# Shaping a minibinder for a YCII-related protein

Target, a YCII-related domain-containing protein from Actinomycetota: MAKYVLLYQGGSVPQTPEEGKKVTDAWMAWFGAAGDAILDPGNAFGAESAEGADIPPSRVNGYTIVKADSSDQVEGLLKGHPHLSAGGRIEIHETVDM

Starting binder, 86 residues: DGGDDDEDEKNRSIAIFELSFYYFFLRIILRAGPDDPEKLIEYLTEMRKDLKEAVEKNFGDDPELKAKGERLLDLIQEQIEKYRAQ

Predicted complex (target, then binder):
């Protein structure tokens, strides 16, 4: 069992309040279906800033943390994920727990 | 009226995520949403209505969560009033 950080990038912006409610409802349904796999539902990100080297921005909009036995399980968990349905991208990062 | 156990903590985490979604949508719509003030006000009004329902349905009796929800409702209303003055 390992911890995976999901980083959300891109995705379409709802153009009507009806579309926005559908997106929100789909995310809440996904959290329900994912159940105990969710370690931290996460948050959307607000303002960003950076210190140090001038590296291109990550352009990450939010995160979720899940647990799974493998990256294949994570990919299965993400089938039908609302961010992917919105044309977005999800980066999957396995944490290194020694 | 006993307190619920770990279920309340799970519901709290989901409610916090839902709040962050509304903050994110508010930010995006103000930047990249409708240019027409009437259309923007209509969008924000429906968003505020939906958030108010979510606060009442999903936040239970948690005063800190309700305060966060009320603060966001107030921020949305503040934007509505700002664009009505234009």
């Amino acid at each position: 069992m390992a911890k995976y950080v999901l980083l959300y990038q891109g995705g379409s912006v709802p153009q009507t309040p009806e579309e926005g409610k559908k997106v929100t409802d789909a995310w809440m349904a996904w959290f329900g279906a994912a159940g105990d796999a969710i370690l931290d539902p996460g948050n959307a990100f607000g303002a960003e800033s950076a210190e140090g080297a001038d590296i291109p921005p990550s352009r990450v909009n939010g995160y979720t943390i899940v647990k799974a036995d493998s990256s294949d399980q994570v990919e299965g968990l993400l089938k039908g994920h609302p961010h992917l349905s919105a044309g977005g991208r999800i980066e999957i990062h396995e944490t290194v727990d020694m | 009226d006993g307190g619920d156990d770990d279920e309340d903590e799970k519901n709290r985490s989901i409610a916090i995520f839902e709040l962050s979604f509304y903050y994110f949508f508010l930010r995006i719509i103000l930047r990249a949403g409708p240019d027409d003030p009437e259309k923007l006000i209509e969008y924000l009004t429906e968003m505020r209505k939906d958030l108010k329902e979510a606060v009442e349905k999903n936040f239970g009796d948690d005063p800190e969560l309700k305060a966060k929800g009320e603060r966001l409702l107030d921020l949305i209303q503040e934007q509505i009033e700002k664009y009505r003055a234009q």

The site combines a helical surface of the target (including V23, W27, M28 and F31), a loop from V13 to T16, another around P41 to F45, and the strand residues N61 and G62. Binder helix 1 lies across it, while helix 2 meets the target near P17. All structures and effects here are computational predictions of the interface, not measurements.

Each mutant is built on and compared with the reference, the best design so far. Residues belong to the binder unless marked as the target's.

## Helix 1 near the target's P41

F17N is set against the starting design, and its predicted binding is far superior. F17 touches the target's W27, M28, F31 and P41; the smaller asparagine keeps only F31 and P41. Meanwhile, S20 gains a hydrogen bond to the target's G42 backbone, and R27 reaches the target's F45. Removing the ring may let the helix settle better. This mutant becomes the reference.

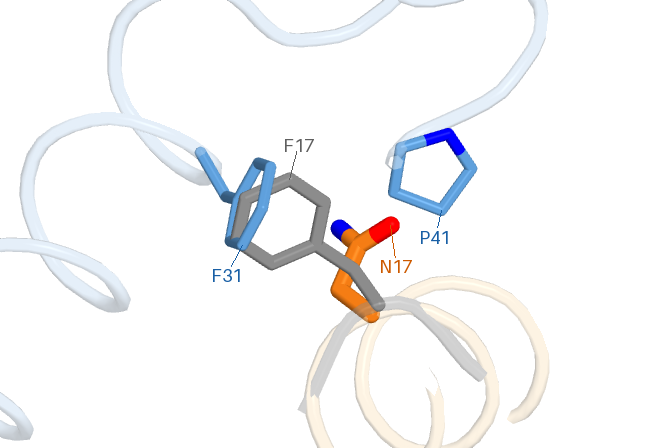
F17N beside the target's F31 and P41, with the old side chain gray, the new one orange and target residues blue. Here and below, any dashes link polar atoms that lie close in one sampled model; the text follows the consensus of the predictions, so the two can differ.

Next comes S20K/P34A, which greatly diminishes predicted binding. Lysine keeps the bond to the target's G42 but leaves its P41, and alanine loses proline's contact with the target's Q15. N17 also loses its contacts. Either change could be responsible.

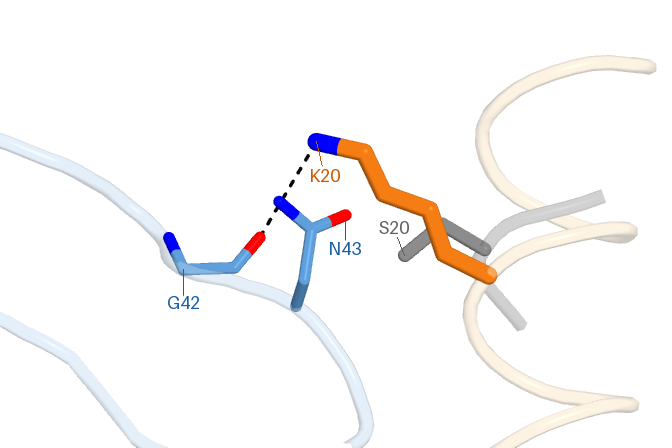
S20K with the target's G42 and N43.

## Along helix 1 toward the target's V13

For I28F, the modelled consequence is a large loss. Both side chains touch the target's V13, but R27 loses a hydrogen bond to the target's G46 backbone. The bulkier ring may nudge the helix out of place.

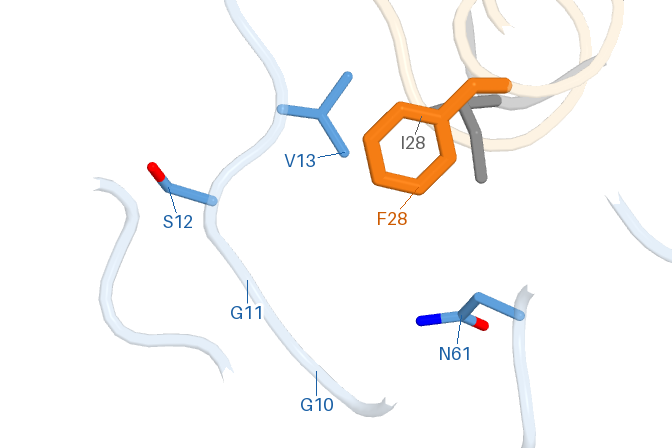
I28F amid the target's G10 to V13 and N61.

I29L/R31E is predicted to bind far more weakly than the reference, and the model cannot place it reliably. I29 rests against the target's P14, while R31 has no steady partner. Altered shape at 29 or a negative charge near the target's E48 might be the cause.

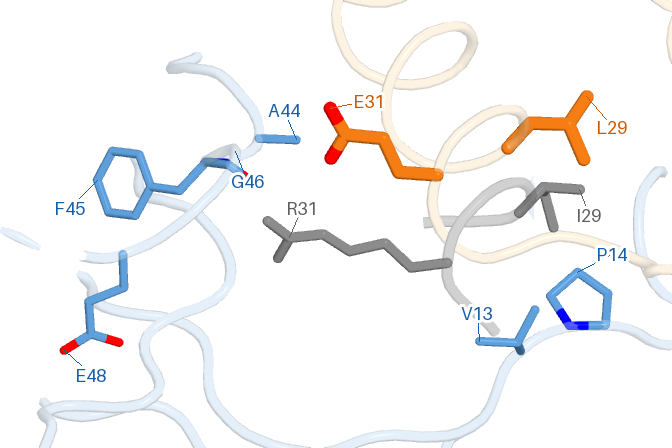
I29L/R31E with the target's V13, P14, F45 and E48.

With F21K/A32Q, expected binding falls sharply, and the docking is uncertain. F21 lies against the target's T24, W27 and M28, while A32 touches the target's V13 and bonds through its backbone to the target's Q15. A charge on that largely nonpolar helical surface is plausibly costly, though the changes are not separated.

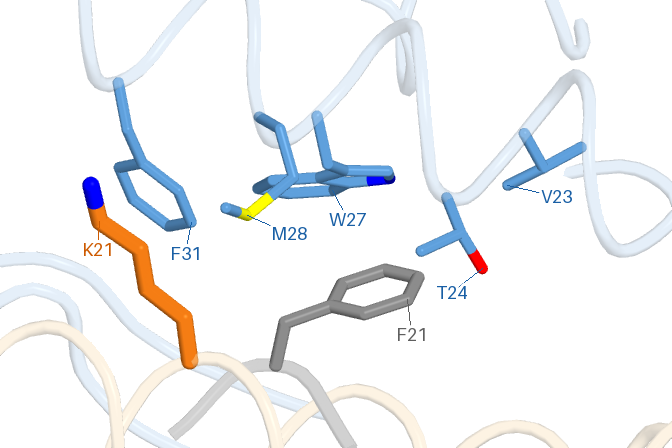
F21K facing the target's W27, M28 and F31.

R31K makes no clear difference to modelled complex formation. Arginine has no steady contact, and lysine only grazes the target's N61. N17 and R27 lose some contacts without evident cost, and the reference stays.

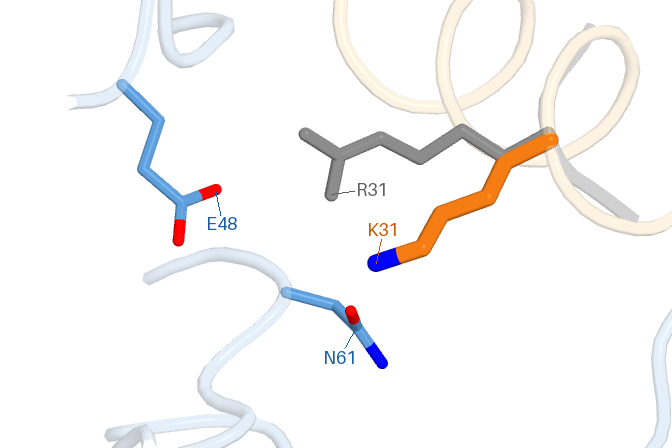
R31K near the target's E48 and N61.

## Helix 2 and the neighboring contacts

Y43K/D50Y proves far inferior in predicted binding, with no dependable arrangement on the target. Y43 covers the target's Q15, T16 and P17, whereas D50 only brushes the target's K21. Lysine may suit that patch poorly, or the new tyrosine may interfere.

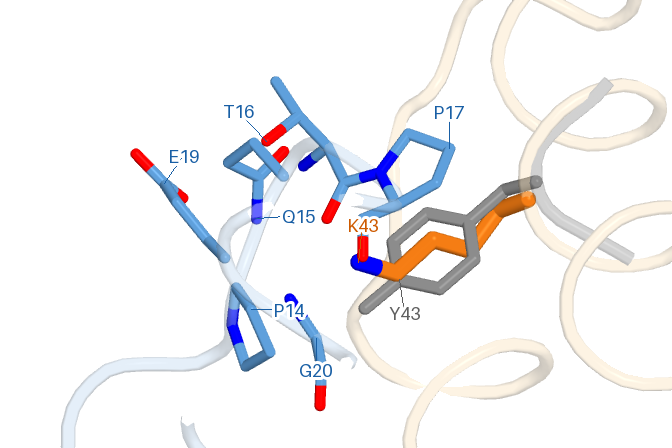
Y43K beside the target's P14 to P17.

F21Y/G33Y strongly reduces computed binding and leaves the binder's placement unresolved. Position 21 adds only a hydroxyl against the target's helix. G33, in the loop skimming the target's V13 to Q15, gains a whole ring and loses flexibility, making it the likelier suspect.

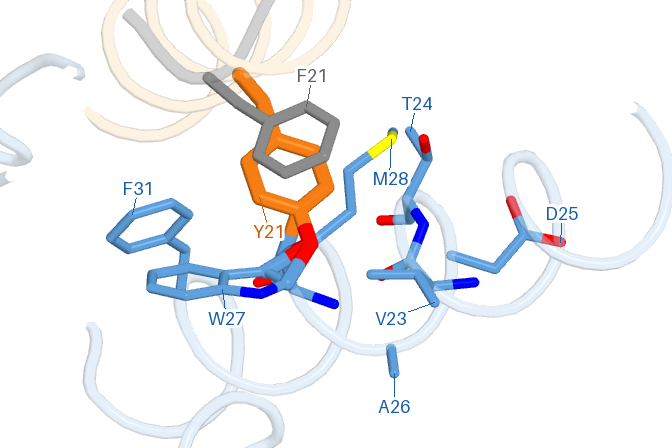
F21Y with the target's V23 to M28 and F31.

R27S/A32L brings a plain loss in the prediction. L32 keeps alanine's contacts, but serine is too short to retain arginine's hydrogen bonds to the target's F45 and G46 backbone. That suggests reach matters at 27, although I29 also leaves the target's P14.

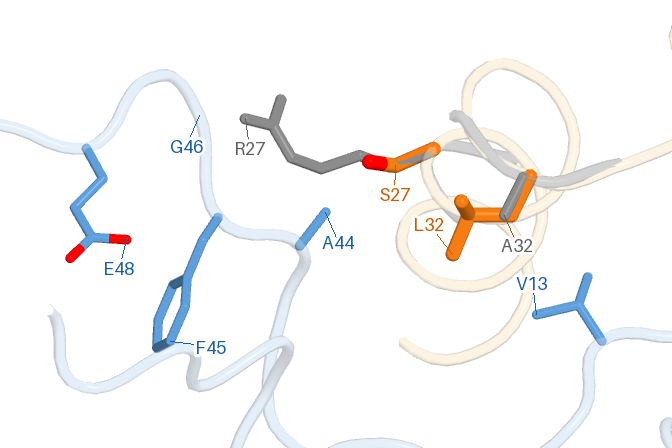
R27S/A32L with the target's V13, F45 and G46.

Against the reference, N17L/G33Q is predicted to be far weaker, and no trustworthy complex emerges. Leucine replaces the asparagine beside the target's F31 and P41, and the loop again loses its glycine. Their effects cannot be told apart.

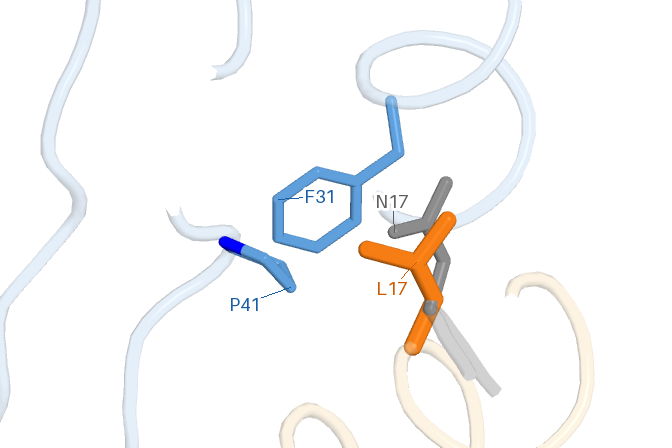
N17L next to the target's F31 and P41.

Y43L/E46S enhances predicted binding. Leucine trades tyrosine's close fit on the target's Q15 to P17 for lighter contact, and serine still touches the target's P17. On helix 1, F21 gains the target's V23 while I29 loses the target's P14. A slimmer helix 2 may let helix 1 seat better. Both changes enter the reference.

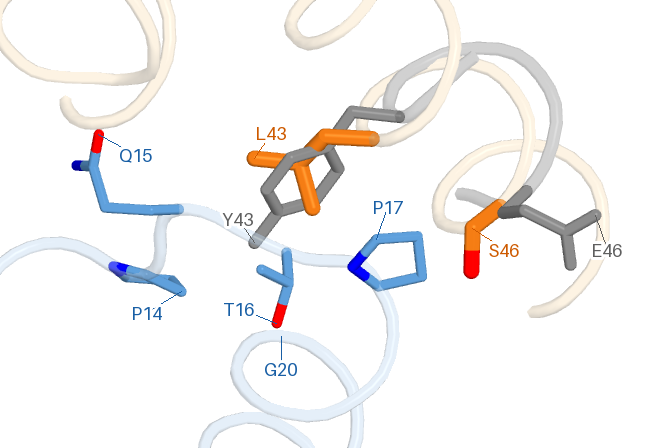
Y43L/E46S along the target's P14 to P17 and G20.

## The central face of helix 1

F24L/F25Y registers a loss in modelled binding. L24 keeps the target's W27 and N61 but exchanges its G62 for Y8; Y25 keeps the target's P14 but exchanges its G20 for V23. R27 loses its bond to the target's F45, and I28 and A32 leave the target's V13, suggesting a disturbed fit along the helix.

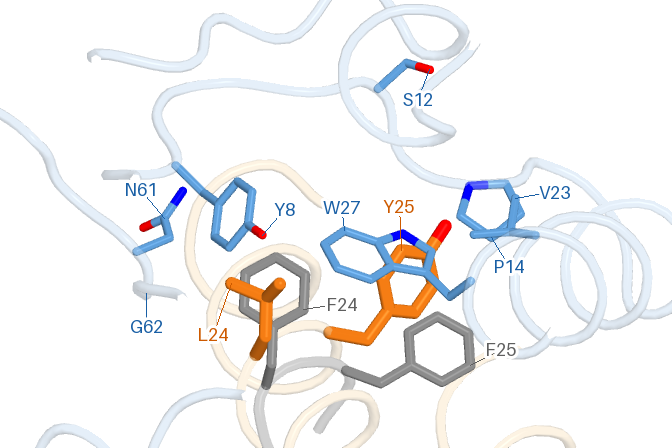
F24L/F25Y with the target's Y8, P14, V23, W27, N61 and G62.

The predicted binding of N17K/R27P is far inferior. Lysine still touches the target's F31, but proline gives up arginine's bond to the target's F45 and salt bridge with its E48. S20 loses its hydrogen bonds too. Proline lacks the backbone NH a helix needs, so distortion is plausible.

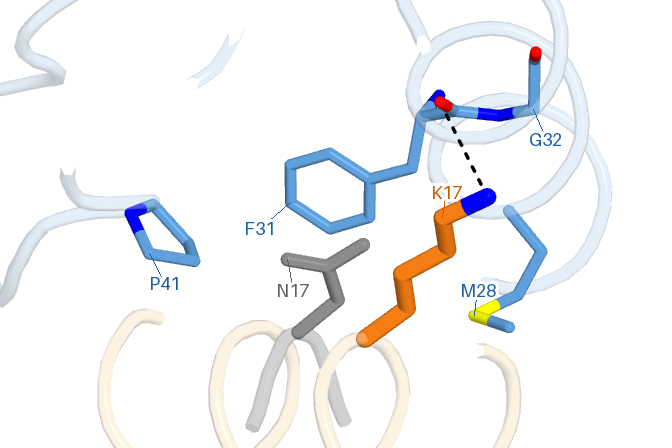
N17K near the target's M28, F31, G32 and P41.

F21H/I28T leaves computed binding essentially unaffected, and the reference stands. Histidine keeps a flat ring against the target's W27 and M28 and adds a hydrogen bond to its T24. Threonine makes only slight contact with the target's V13. Both positions appear to tolerate some polarity.

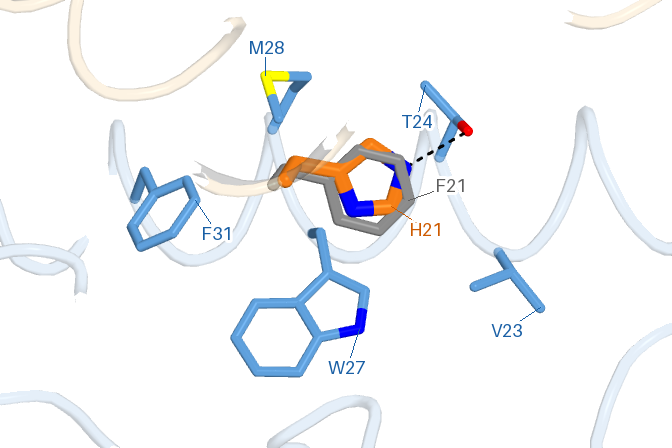
F21H against the target's T24, W27 and M28.

For E18D/F25I, the forecast is a large loss, with no reliable binding geometry. E18 touches the target's M28, and F25 spans the target's P14 and G20. Both replacements are shorter and less favorable in a helix, so either could matter.

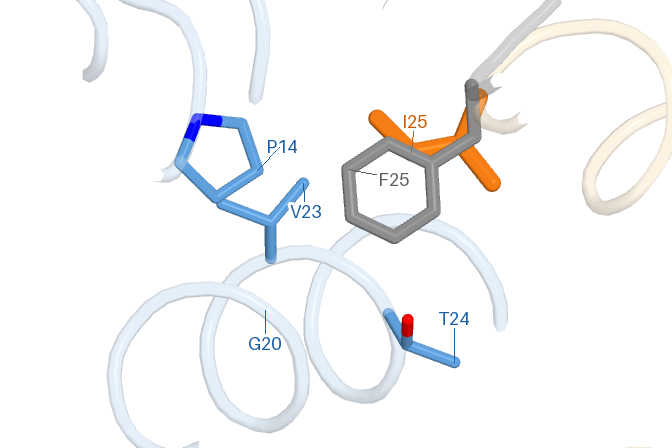
F25I among the target's P14, G20, V23 and T24.

F25Y/L43Y is expected to bind far less well than the reference. Y25 adds contact with the target's V23 as F21 loses it, and the restored Y43 lies closely along the target's P14 to P17. These contacts do not explain so large a drop.

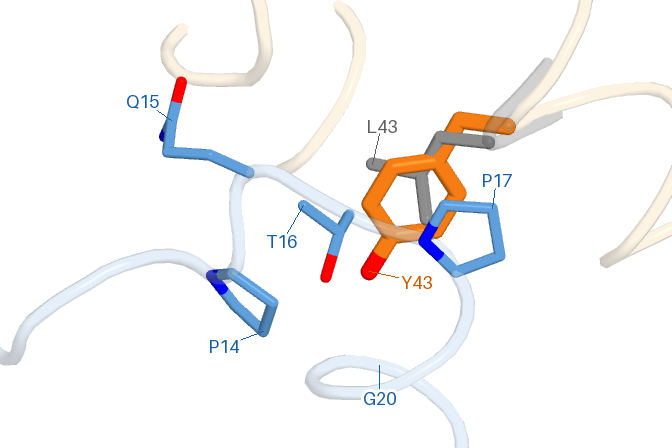
L43Y beside the target's P14 to P17 and G20.

## The two flanks of the site

I28N/A32D enhances modelled binding. Both new residues still touch the target's V13, and the backbone bond from 32 to the target's Q15 persists. F21 gains the target's F31. Polar groups may suit this edge, though the nearly unchanged local contacts offer little explanation. The pair joins the reference.

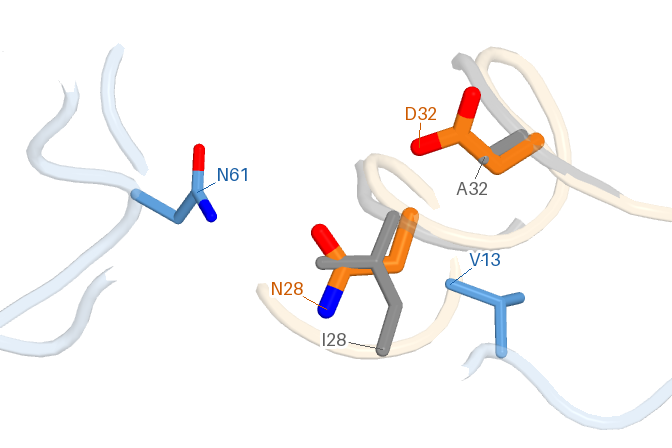
I28N/A32D with the target's V13 and N61.

S20K/F21Y yields no clear difference in predicted complex formation. Lysine trades serine's bonds to the target's P41 and G42 backbone for a salt bridge with its D40 and a bond to its N43. Tyrosine hydrogen-bonds to the target's T24, while I16, Y23 and F24 lose contacts. The reference stays. This tolerance suggests that P34A and G33Y drove the earlier losses, although the background has since changed.

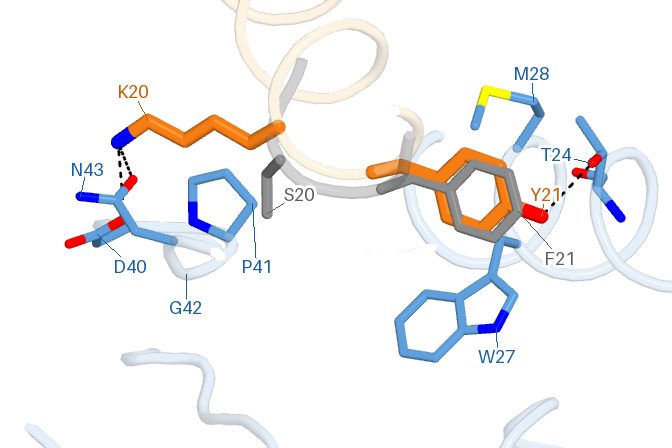
S20K/F21Y with the target's T24, W27, M28 and D40 to N43.

## The whole interface

The best design carries F17N/I28N/A32D/Y43L/E46S. It is predicted to bind far better than the start, with a confidently modelled interface.

Its sequence: DGGDDDEDEKNRSIAINELSFYYFFLRNILRDGPDDPEKLIELLTSMRKDLKEAVEKNFGDDPELKAKGERLLDLIQEQIEKYRAQ

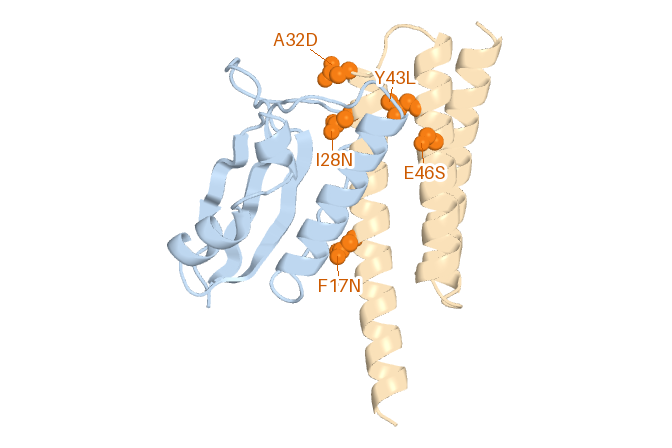
The final complex, target pale blue and binder pale orange, with side chains that differ from the start as orange spheres.

The predictions favor an aromatic center on helix 1: a ring at 21 against the target's W27 and M28, F24 by the target's W27, N61 and G62, and F25 by the target's P14. Histidine and tyrosine are tolerated at 21, each alongside another change. Around this center, they favor S20 bonding to the target's P41 and G42 backbone and a long, positive R27 reaching the target's F45 and E48.

At the margins, the model prefers modest, often polar side chains: asparagine at 17, the N28/D32 pair by the target's V13, and the L43/S46 pair near the target's Q15 and P17.

The clearest things to avoid are phenylalanines at 17 and 28. Paired changes also caution against lysine at 21 or 43, proline in helix 1, and replacing F24, F25, R27, G33 or P34. Extra contacts alone do not ensure better predicted binding.